# Substitutions in a nanobody designed against a nuclear transport factor 2 family protein

The target is a nuclear transport factor 2 family protein from Propionibacteriales.

Target sequence: MEAAVNKQAAINGYAAFSAMDPEAAMKDISDSILWVVGGNNLLTGEYVGKQAVGDLWMKIVEKGFKTTPREFIAEGDKVVVLCDTELDGELGQTADVLSYDAEGKLVRFDTFGDEAVLDRVFPI

Starting nanobody, numbered sequentially along the chain: QVQLQESGGGLVQPGGSLRLSCAASGTEVKRALMGWYRQAPGKERELVASIFRSGFIYYAESVEGRFTISRDNVKNTLYLQMNSLKPEDTAMYYCRDIQEGSWGQGTQVTVSS

Every structure and binding effect described here is computed rather than measured.

## 1. Binder positions 54 and 57

Relative to the starting design, serine 54 to threonine with isoleucine 57 to leucine makes the predicted interaction stronger. Both positions lie in the binder's CDR2. Ser54 only grazes target Asp21, whereas Thr54 packs against it, plausibly through its added methyl group. Neither residue at position 57 holds a steady target contact, but the two effects are not separated. This candidate becomes the parent sequence, on which further substitutions are made.

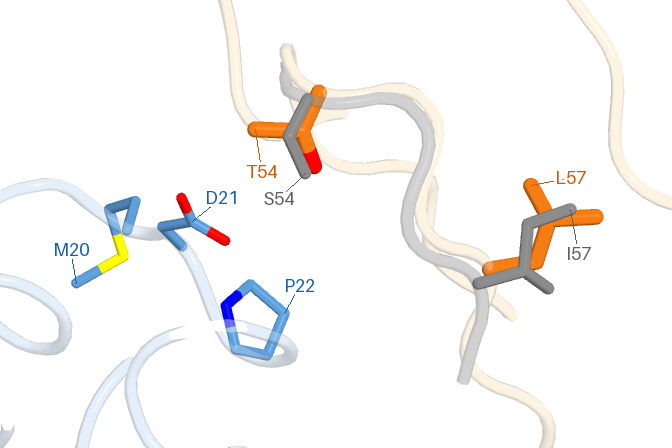
Serine 54 to threonine and isoleucine 57 to leucine near target Met20, Asp21 and Pro22, with old side chains in gray, new ones in orange and target residues in blue. In every panel, a dashed line is a polar contact in that particular model; the discussion ignores those that don't recur across predictions.

## 2. Binder position 56

Carrying phenylalanine 56 to arginine, the nanobody is predicted to bind far more weakly than the parent sequence. Phe56, in CDR2, rests against target Pro22 and Glu23, while the arginine variant cannot be placed reliably on the target. Aromatic rings stack well on proline, and a flexible, charged side chain probably cannot replace that fit, even beside a glutamate. Phe56 is retained.

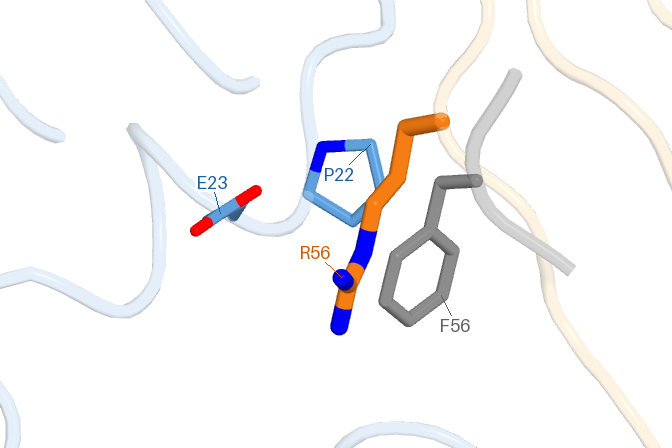
Phenylalanine 56 to arginine beside target Pro22 and Glu23.

## 3. Binder position 98

The computed effect of isoleucine 98 to tyrosine on binding is strongly negative. Ile98, in CDR3, lies against target Glu62, and with tyrosine no dependable binding mode emerges. The larger ring may crowd a site suited to a compact aliphatic group, and the substitution is dropped.

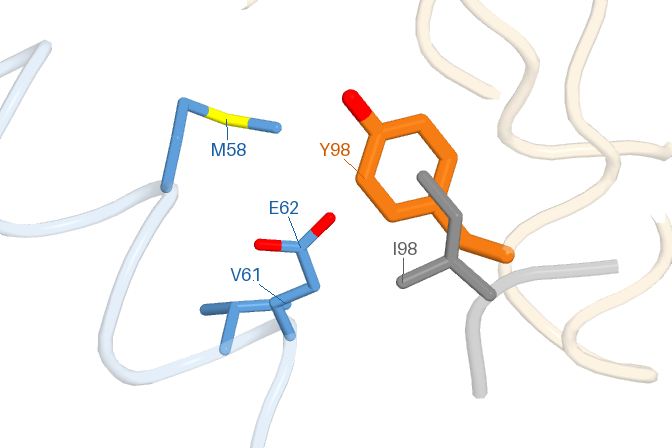
Isoleucine 98 to tyrosine with target Met58, Val61 and Glu62.

## 4. Binder positions 58 and 59

After tyrosine 58 to isoleucine and tyrosine 59 to phenylalanine, the modelled interface is much less stable. In the parent's CDR2, Tyr58 hydrogen-bonds to target Asp55 and packs against target Met58, while Tyr59 has no lasting contact. The candidate's position on the target is uncertain. Isoleucine cannot supply that hydrogen bond, which makes it the likelier cause, although neither substitution is isolated. Both tyrosines stay.

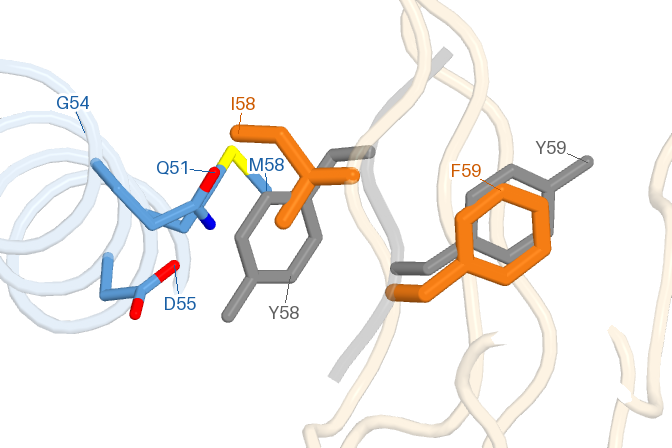
Tyrosine 58 to isoleucine and tyrosine 59 to phenylalanine with target Gln51, Gly54, Asp55 and Met58.

## 5. Binder position 101

Relative to the parent sequence, glycine 101 to glutamine makes the predicted interaction much stronger. Gly101, in CDR3, has no consistent contact, whereas Gln101 brushes target Lys63 and Gly64 at the end of a helix. Binder Ile98 also shifts from target Glu62 to Val61, a more natural hydrophobic partner. Since the glutamine's own contacts are light, the gain may owe more to this repositioning. The candidate becomes the new parent sequence.

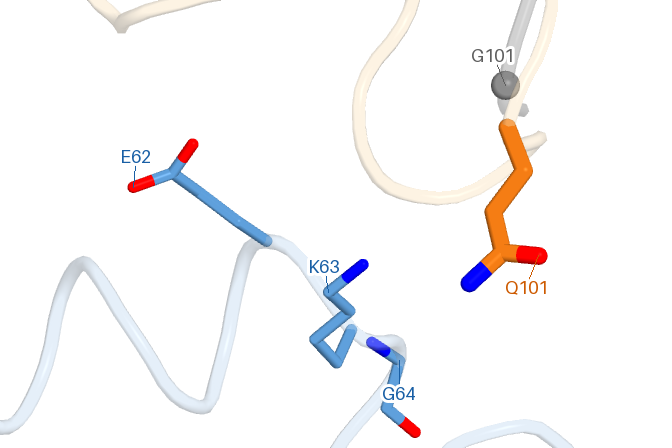
Glycine 101 to glutamine near target Glu62, Lys63 and Gly64.

## 6. Binder position 33

With leucine 33 to isoleucine, the nanobody is expected to be a far weaker binder than its parent. Leu33, in CDR1, lightly touches target Met20 and Val61. Ile33 packs more closely on Met20 but no longer reaches Val61. Elsewhere, binder Leu47 loses its packing on target Glu62, as does binder Gln99 on target Met20. Branching nearer the backbone may alter how the whole binder sits, and leucine is kept.

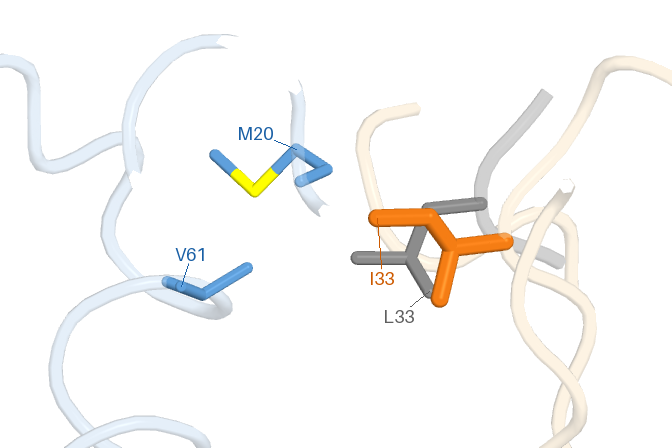
Leucine 33 to isoleucine with target Met20 and Val61.

## 7. Binder positions 33 and 101

The predicted effect of leucine 33 to phenylalanine with glutamine 101 to serine is strongly negative. The original residues make glancing contacts, Leu33 with target Met20 and Val61, and Gln101 with target Lys63 and Gly64. The candidate yields no reliable complex. The ring could be too bulky, the serine too short, or both, and neither is adopted.

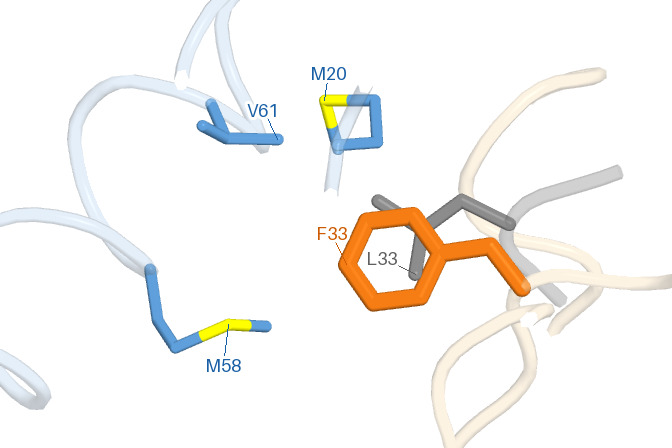
Leucine 33 to phenylalanine with target Met20, Met58 and Val61.

## 8. Binder position 50

After serine 50 to alanine, the modelled interface is about as stable as before. Either residue at this CDR2 position just reaches target Met58, suggesting that the serine hydroxyl contributes little. The parent sequence keeps Ser50.

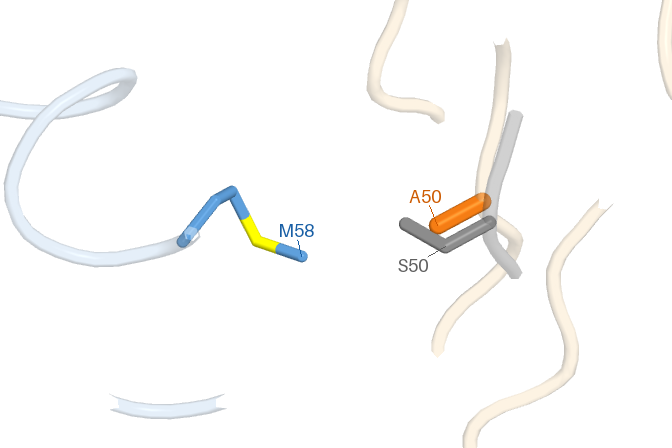
Serine 50 to alanine beside target Met58.

## 9. Binder positions 58 and 96

Compared with the parent sequence, tyrosine 58 to alanine with arginine 96 to histidine makes the computed interaction much weaker. Binder Tyr58 hydrogen-bonds to target Asp55 and covers both Asp55 and Met58, while Arg96, in CDR3, hydrogen-bonds to the backbone of target Glu62. The candidate has no well-defined placement. Alanine lacks both ring and hydroxyl, and histidine lacks arginine's reach, so either could be responsible. Both are discarded.

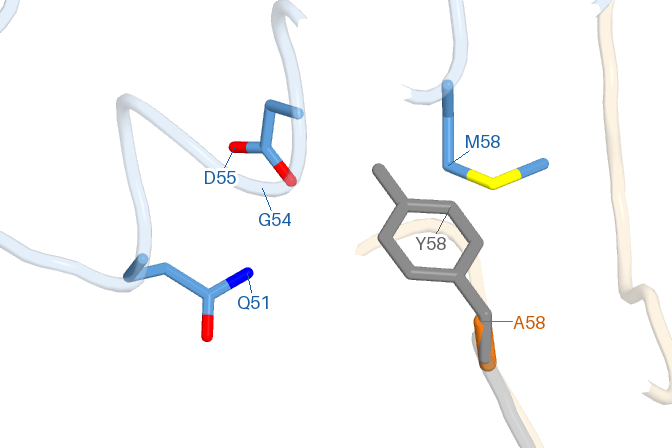
Tyrosine 58 to alanine, superimposed on the parent's pose, with target Gln51, Gly54, Asp55 and Met58.

## 10. Binder positions 33 and 98

Carrying leucine 33 to glutamine and isoleucine 98 to leucine, the nanobody is predicted to bind far more weakly. Both original side chains meet target Val61, Leu33 only lightly, and their replacements cannot be located with confidence. Added polarity or altered branching may disturb this small hydrophobic patch. The parent sequence stands.

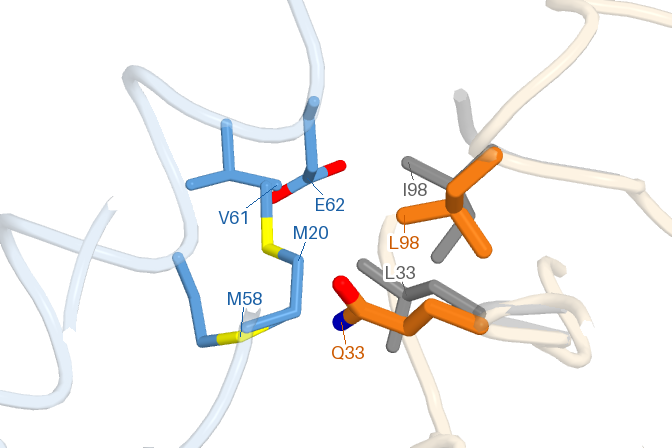
Leucine 33 to glutamine and isoleucine 98 to leucine, overlaid on the parent's pose, with target Met20, Met58, Val61 and Glu62.

## 11. Binder positions 56 and 58

The modelled effect of phenylalanine 56 to tyrosine with tyrosine 58 to glutamine is strongly negative. Binder Tyr56 preserves the packing on target Pro22 and Glu23. Binder Gln58, however, loses the hydrogen bond and packing with target Asp55 and only skims target Met58. The contacts point to the glutamine, though a cost from Tyr56 cannot be excluded. Neither is carried forward.

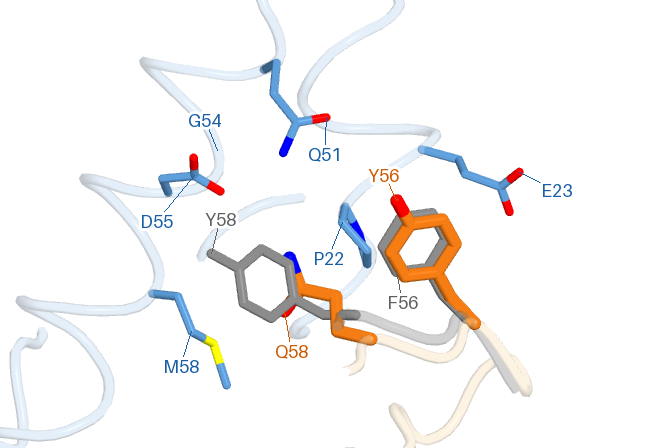
Phenylalanine 56 to tyrosine and tyrosine 58 to glutamine with target Pro22, Glu23, Asp55 and Met58.

## 12. Binder positions 33 and 56

After leucine 33 to phenylalanine and phenylalanine 56 to arginine, the interface is expected to be much less stable. In the parent, Leu33 sits close to target Met20 and Val61, and Phe56 lies on target Pro22 and Glu23. The candidate's contacts are unresolved. Arg56 alone is damaging in candidate 2, so this result says little about Phe33. The parent sequence is unchanged.

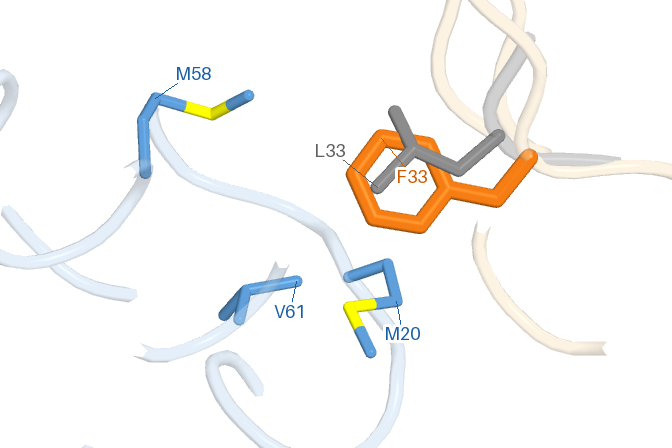
Leucine 33 to phenylalanine near target Met20, Met58 and Val61.

## 13. Binder positions 56 and 99

Relative to the parent sequence, phenylalanine 56 to tyrosine with glutamine 99 to tyrosine greatly weakens the predicted interaction. Binder Phe56 contacts target Pro22 and Glu23, and Gln99, in CDR3, leans on target Met20, but no convincing complex forms with the two tyrosines. Tyr56 keeps its packing in candidate 11, which hints that the ring at position 99 is disruptive, although neither is tested alone. Both are set aside.

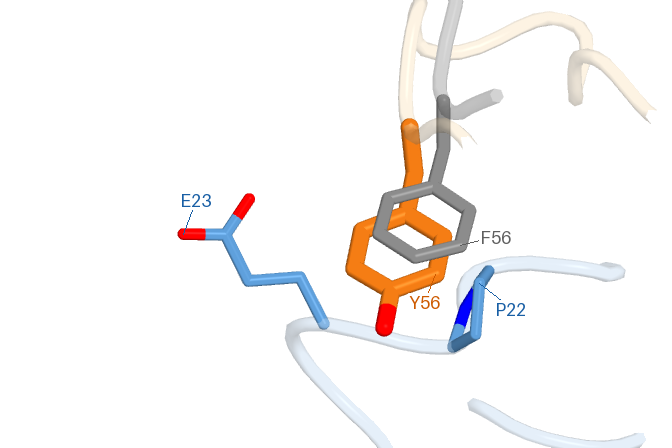
Phenylalanine 56 to tyrosine beside target Pro22 and Glu23.

## 14. Binder positions 53 and 101

With arginine 53 to tyrosine and glutamine 101 to asparagine, the nanobody is computed to be a far weaker binder. Arg53, in CDR2, hardly reaches target Ala19, whereas Tyr53 hydrogen-bonds to that residue's backbone and packs against target Met20. The shorter Asn101 loses the light contact with target Lys63 and Gly64, and binder Ile98 leaves target Val61. These CDR3 losses may outweigh the new contacts, consistent with candidate 5, but the tyrosine's own effect is unknown. The parent sequence is retained.

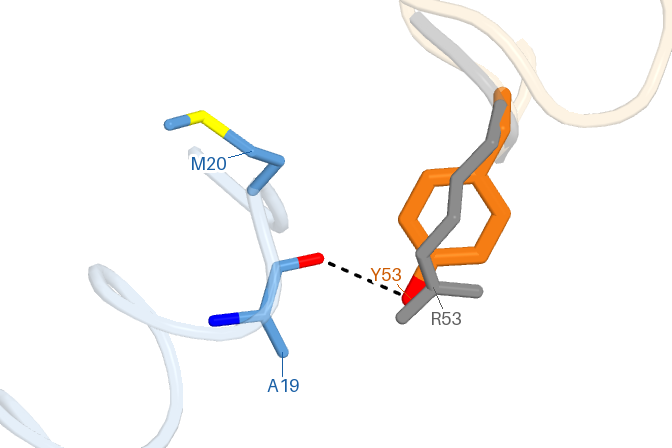
Arginine 53 to tyrosine with target Ala19 and Met20.

## 15. Binder position 33

The predicted effect of leucine 33 to alanine on binding is strongly negative. Although Leu33 only grazes target Met20 and Val61, truncating it leaves the binder without a settled orientation. Such slight contacts do not explain so large an effect, and leucine may also support neighboring binder side chains. It remains in place.

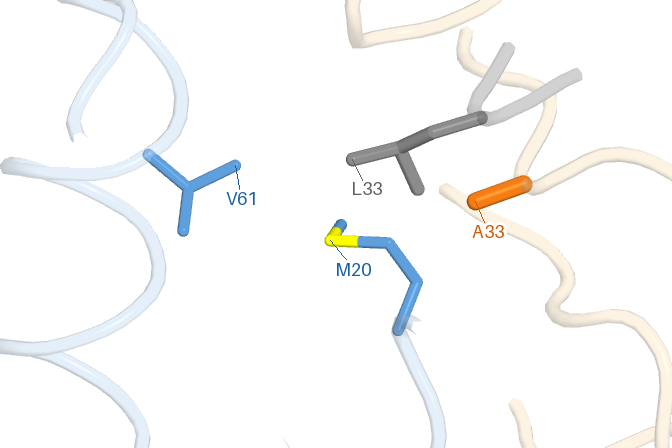
Leucine 33 to alanine with target Met20 and Val61.

## 16. Binder positions 30 and 32

After lysine 30 to arginine and alanine 32 to threonine, the modelled interface is more stable. Neither CDR1 position makes a persistent target contact before or after, so the contacts do not account for the gain. An influence on loop shape is possible. The pair is carried forward into the parent sequence.

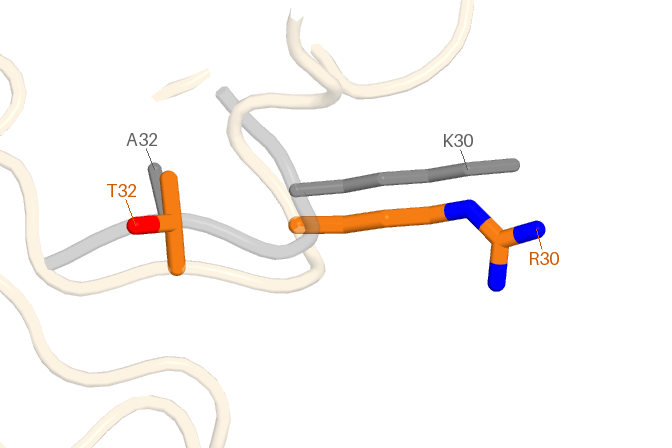
Lysine 30 to arginine and alanine 32 to threonine, with no target residue near enough to be drawn.

## 17. Binder position 58

Relative to the new parent sequence, tyrosine 58 to leucine makes the predicted interaction much weaker. Binder Leu58 still packs against target Met58 but loses both the hydrogen bond and the packing with target Asp55. This single substitution suggests that hydrophobic contact is insufficient here, and that tyrosine suits the site by spanning both helix residues. Tyr58 is kept.

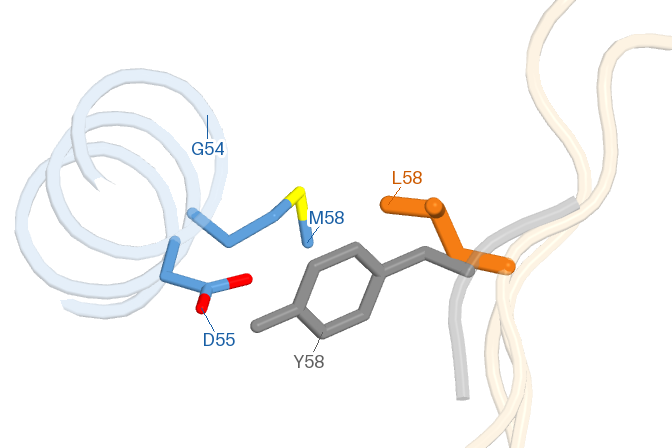
Tyrosine 58 to leucine with target Gly54, Asp55 and Met58.

## 18. Binder positions 33 and 58

Carrying leucine 33 to tyrosine and tyrosine 58 to leucine, the nanobody is expected to bind far more weakly than its parent. Binder Leu33 borders target Met20 and Val61, and binder Tyr58 engages target Asp55 and Met58. With both replaced, the binding geometry is uncertain. Leu58 alone incurs a large penalty, so any crowding by Tyr33 cannot be distinguished. Neither is adopted.

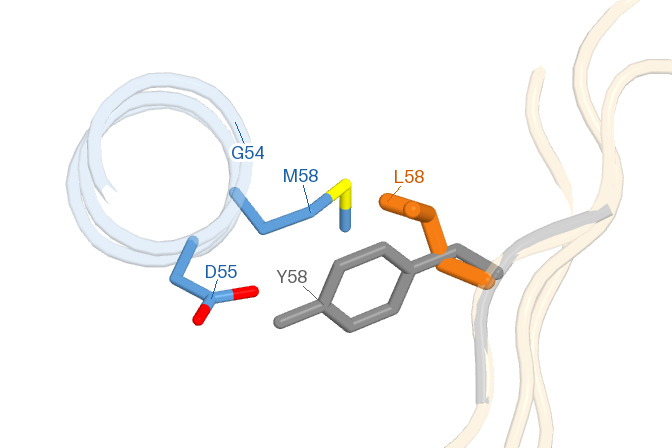
Tyrosine 58 to leucine, superimposed on the parent's pose, with target Gly54, Asp55 and Met58.

## The final design and what the target favors

The best design is candidate 16, which differs from the start by Arg30, Thr32, Thr54, Leu57 and Gln101. Its interface is modelled with confidence, and its predicted binding is far stronger than that of the starting nanobody.

Final sequence: QVQLQESGGGLVQPGGSLRLSCAASGTEVRRTLMGWYRQAPGKERELVASIFRTGFLYYAESVEGRFTISRDNVKNTLYLQMNSLKPEDTAMYYCRDIQEQSWGQGTQVTVSS

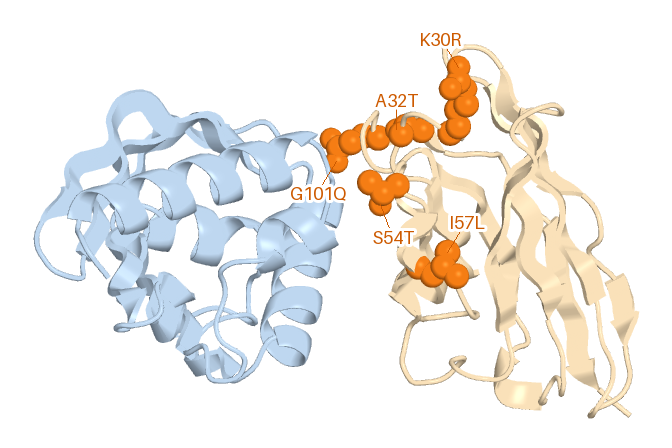
The final complex, with the target in pale blue, the binder in pale orange and side chains that differ from the start as orange spheres.

The predictions favor an aromatic CDR2. Binder Phe52 lies across target Met20, Pro22 and Met58, binder Phe56 covers target Pro22 and Glu23, and binder Tyr58 offers a ring for target Met58 and a hydroxyl for target Asp55. Beside them, the small, branched Thr54 packs on target Asp21, and in the final model binder Arg53 hydrogen-bonds to the backbone of target Ala19.

A second group of contacts surrounds target Glu62, which receives a hydrogen bond from framework Tyr37, packing from both Tyr37 and Leu47, and a hydrogen bond to its backbone from binder Arg96. These roles, like those of binder Phe52, Arg53 and Thr54, are not tested by single substitutions. In CDR3, the predictions favor a compact hydrophobic Ile98 against target Val61, together with glutamine at position 101.

The clearest binder substitutions to avoid are arginine at 56, leucine at 58, tyrosine at 98, and isoleucine or alanine at 33, each of which greatly weakens predicted binding by itself. Every candidate that replaces Leu33, Phe56, Tyr58 or Ile98 fares far worse, even though Leu33 scarcely meets the target. The predictions therefore favor preserving this core and varying positions at its margin, where the starting side chains make little or no contact.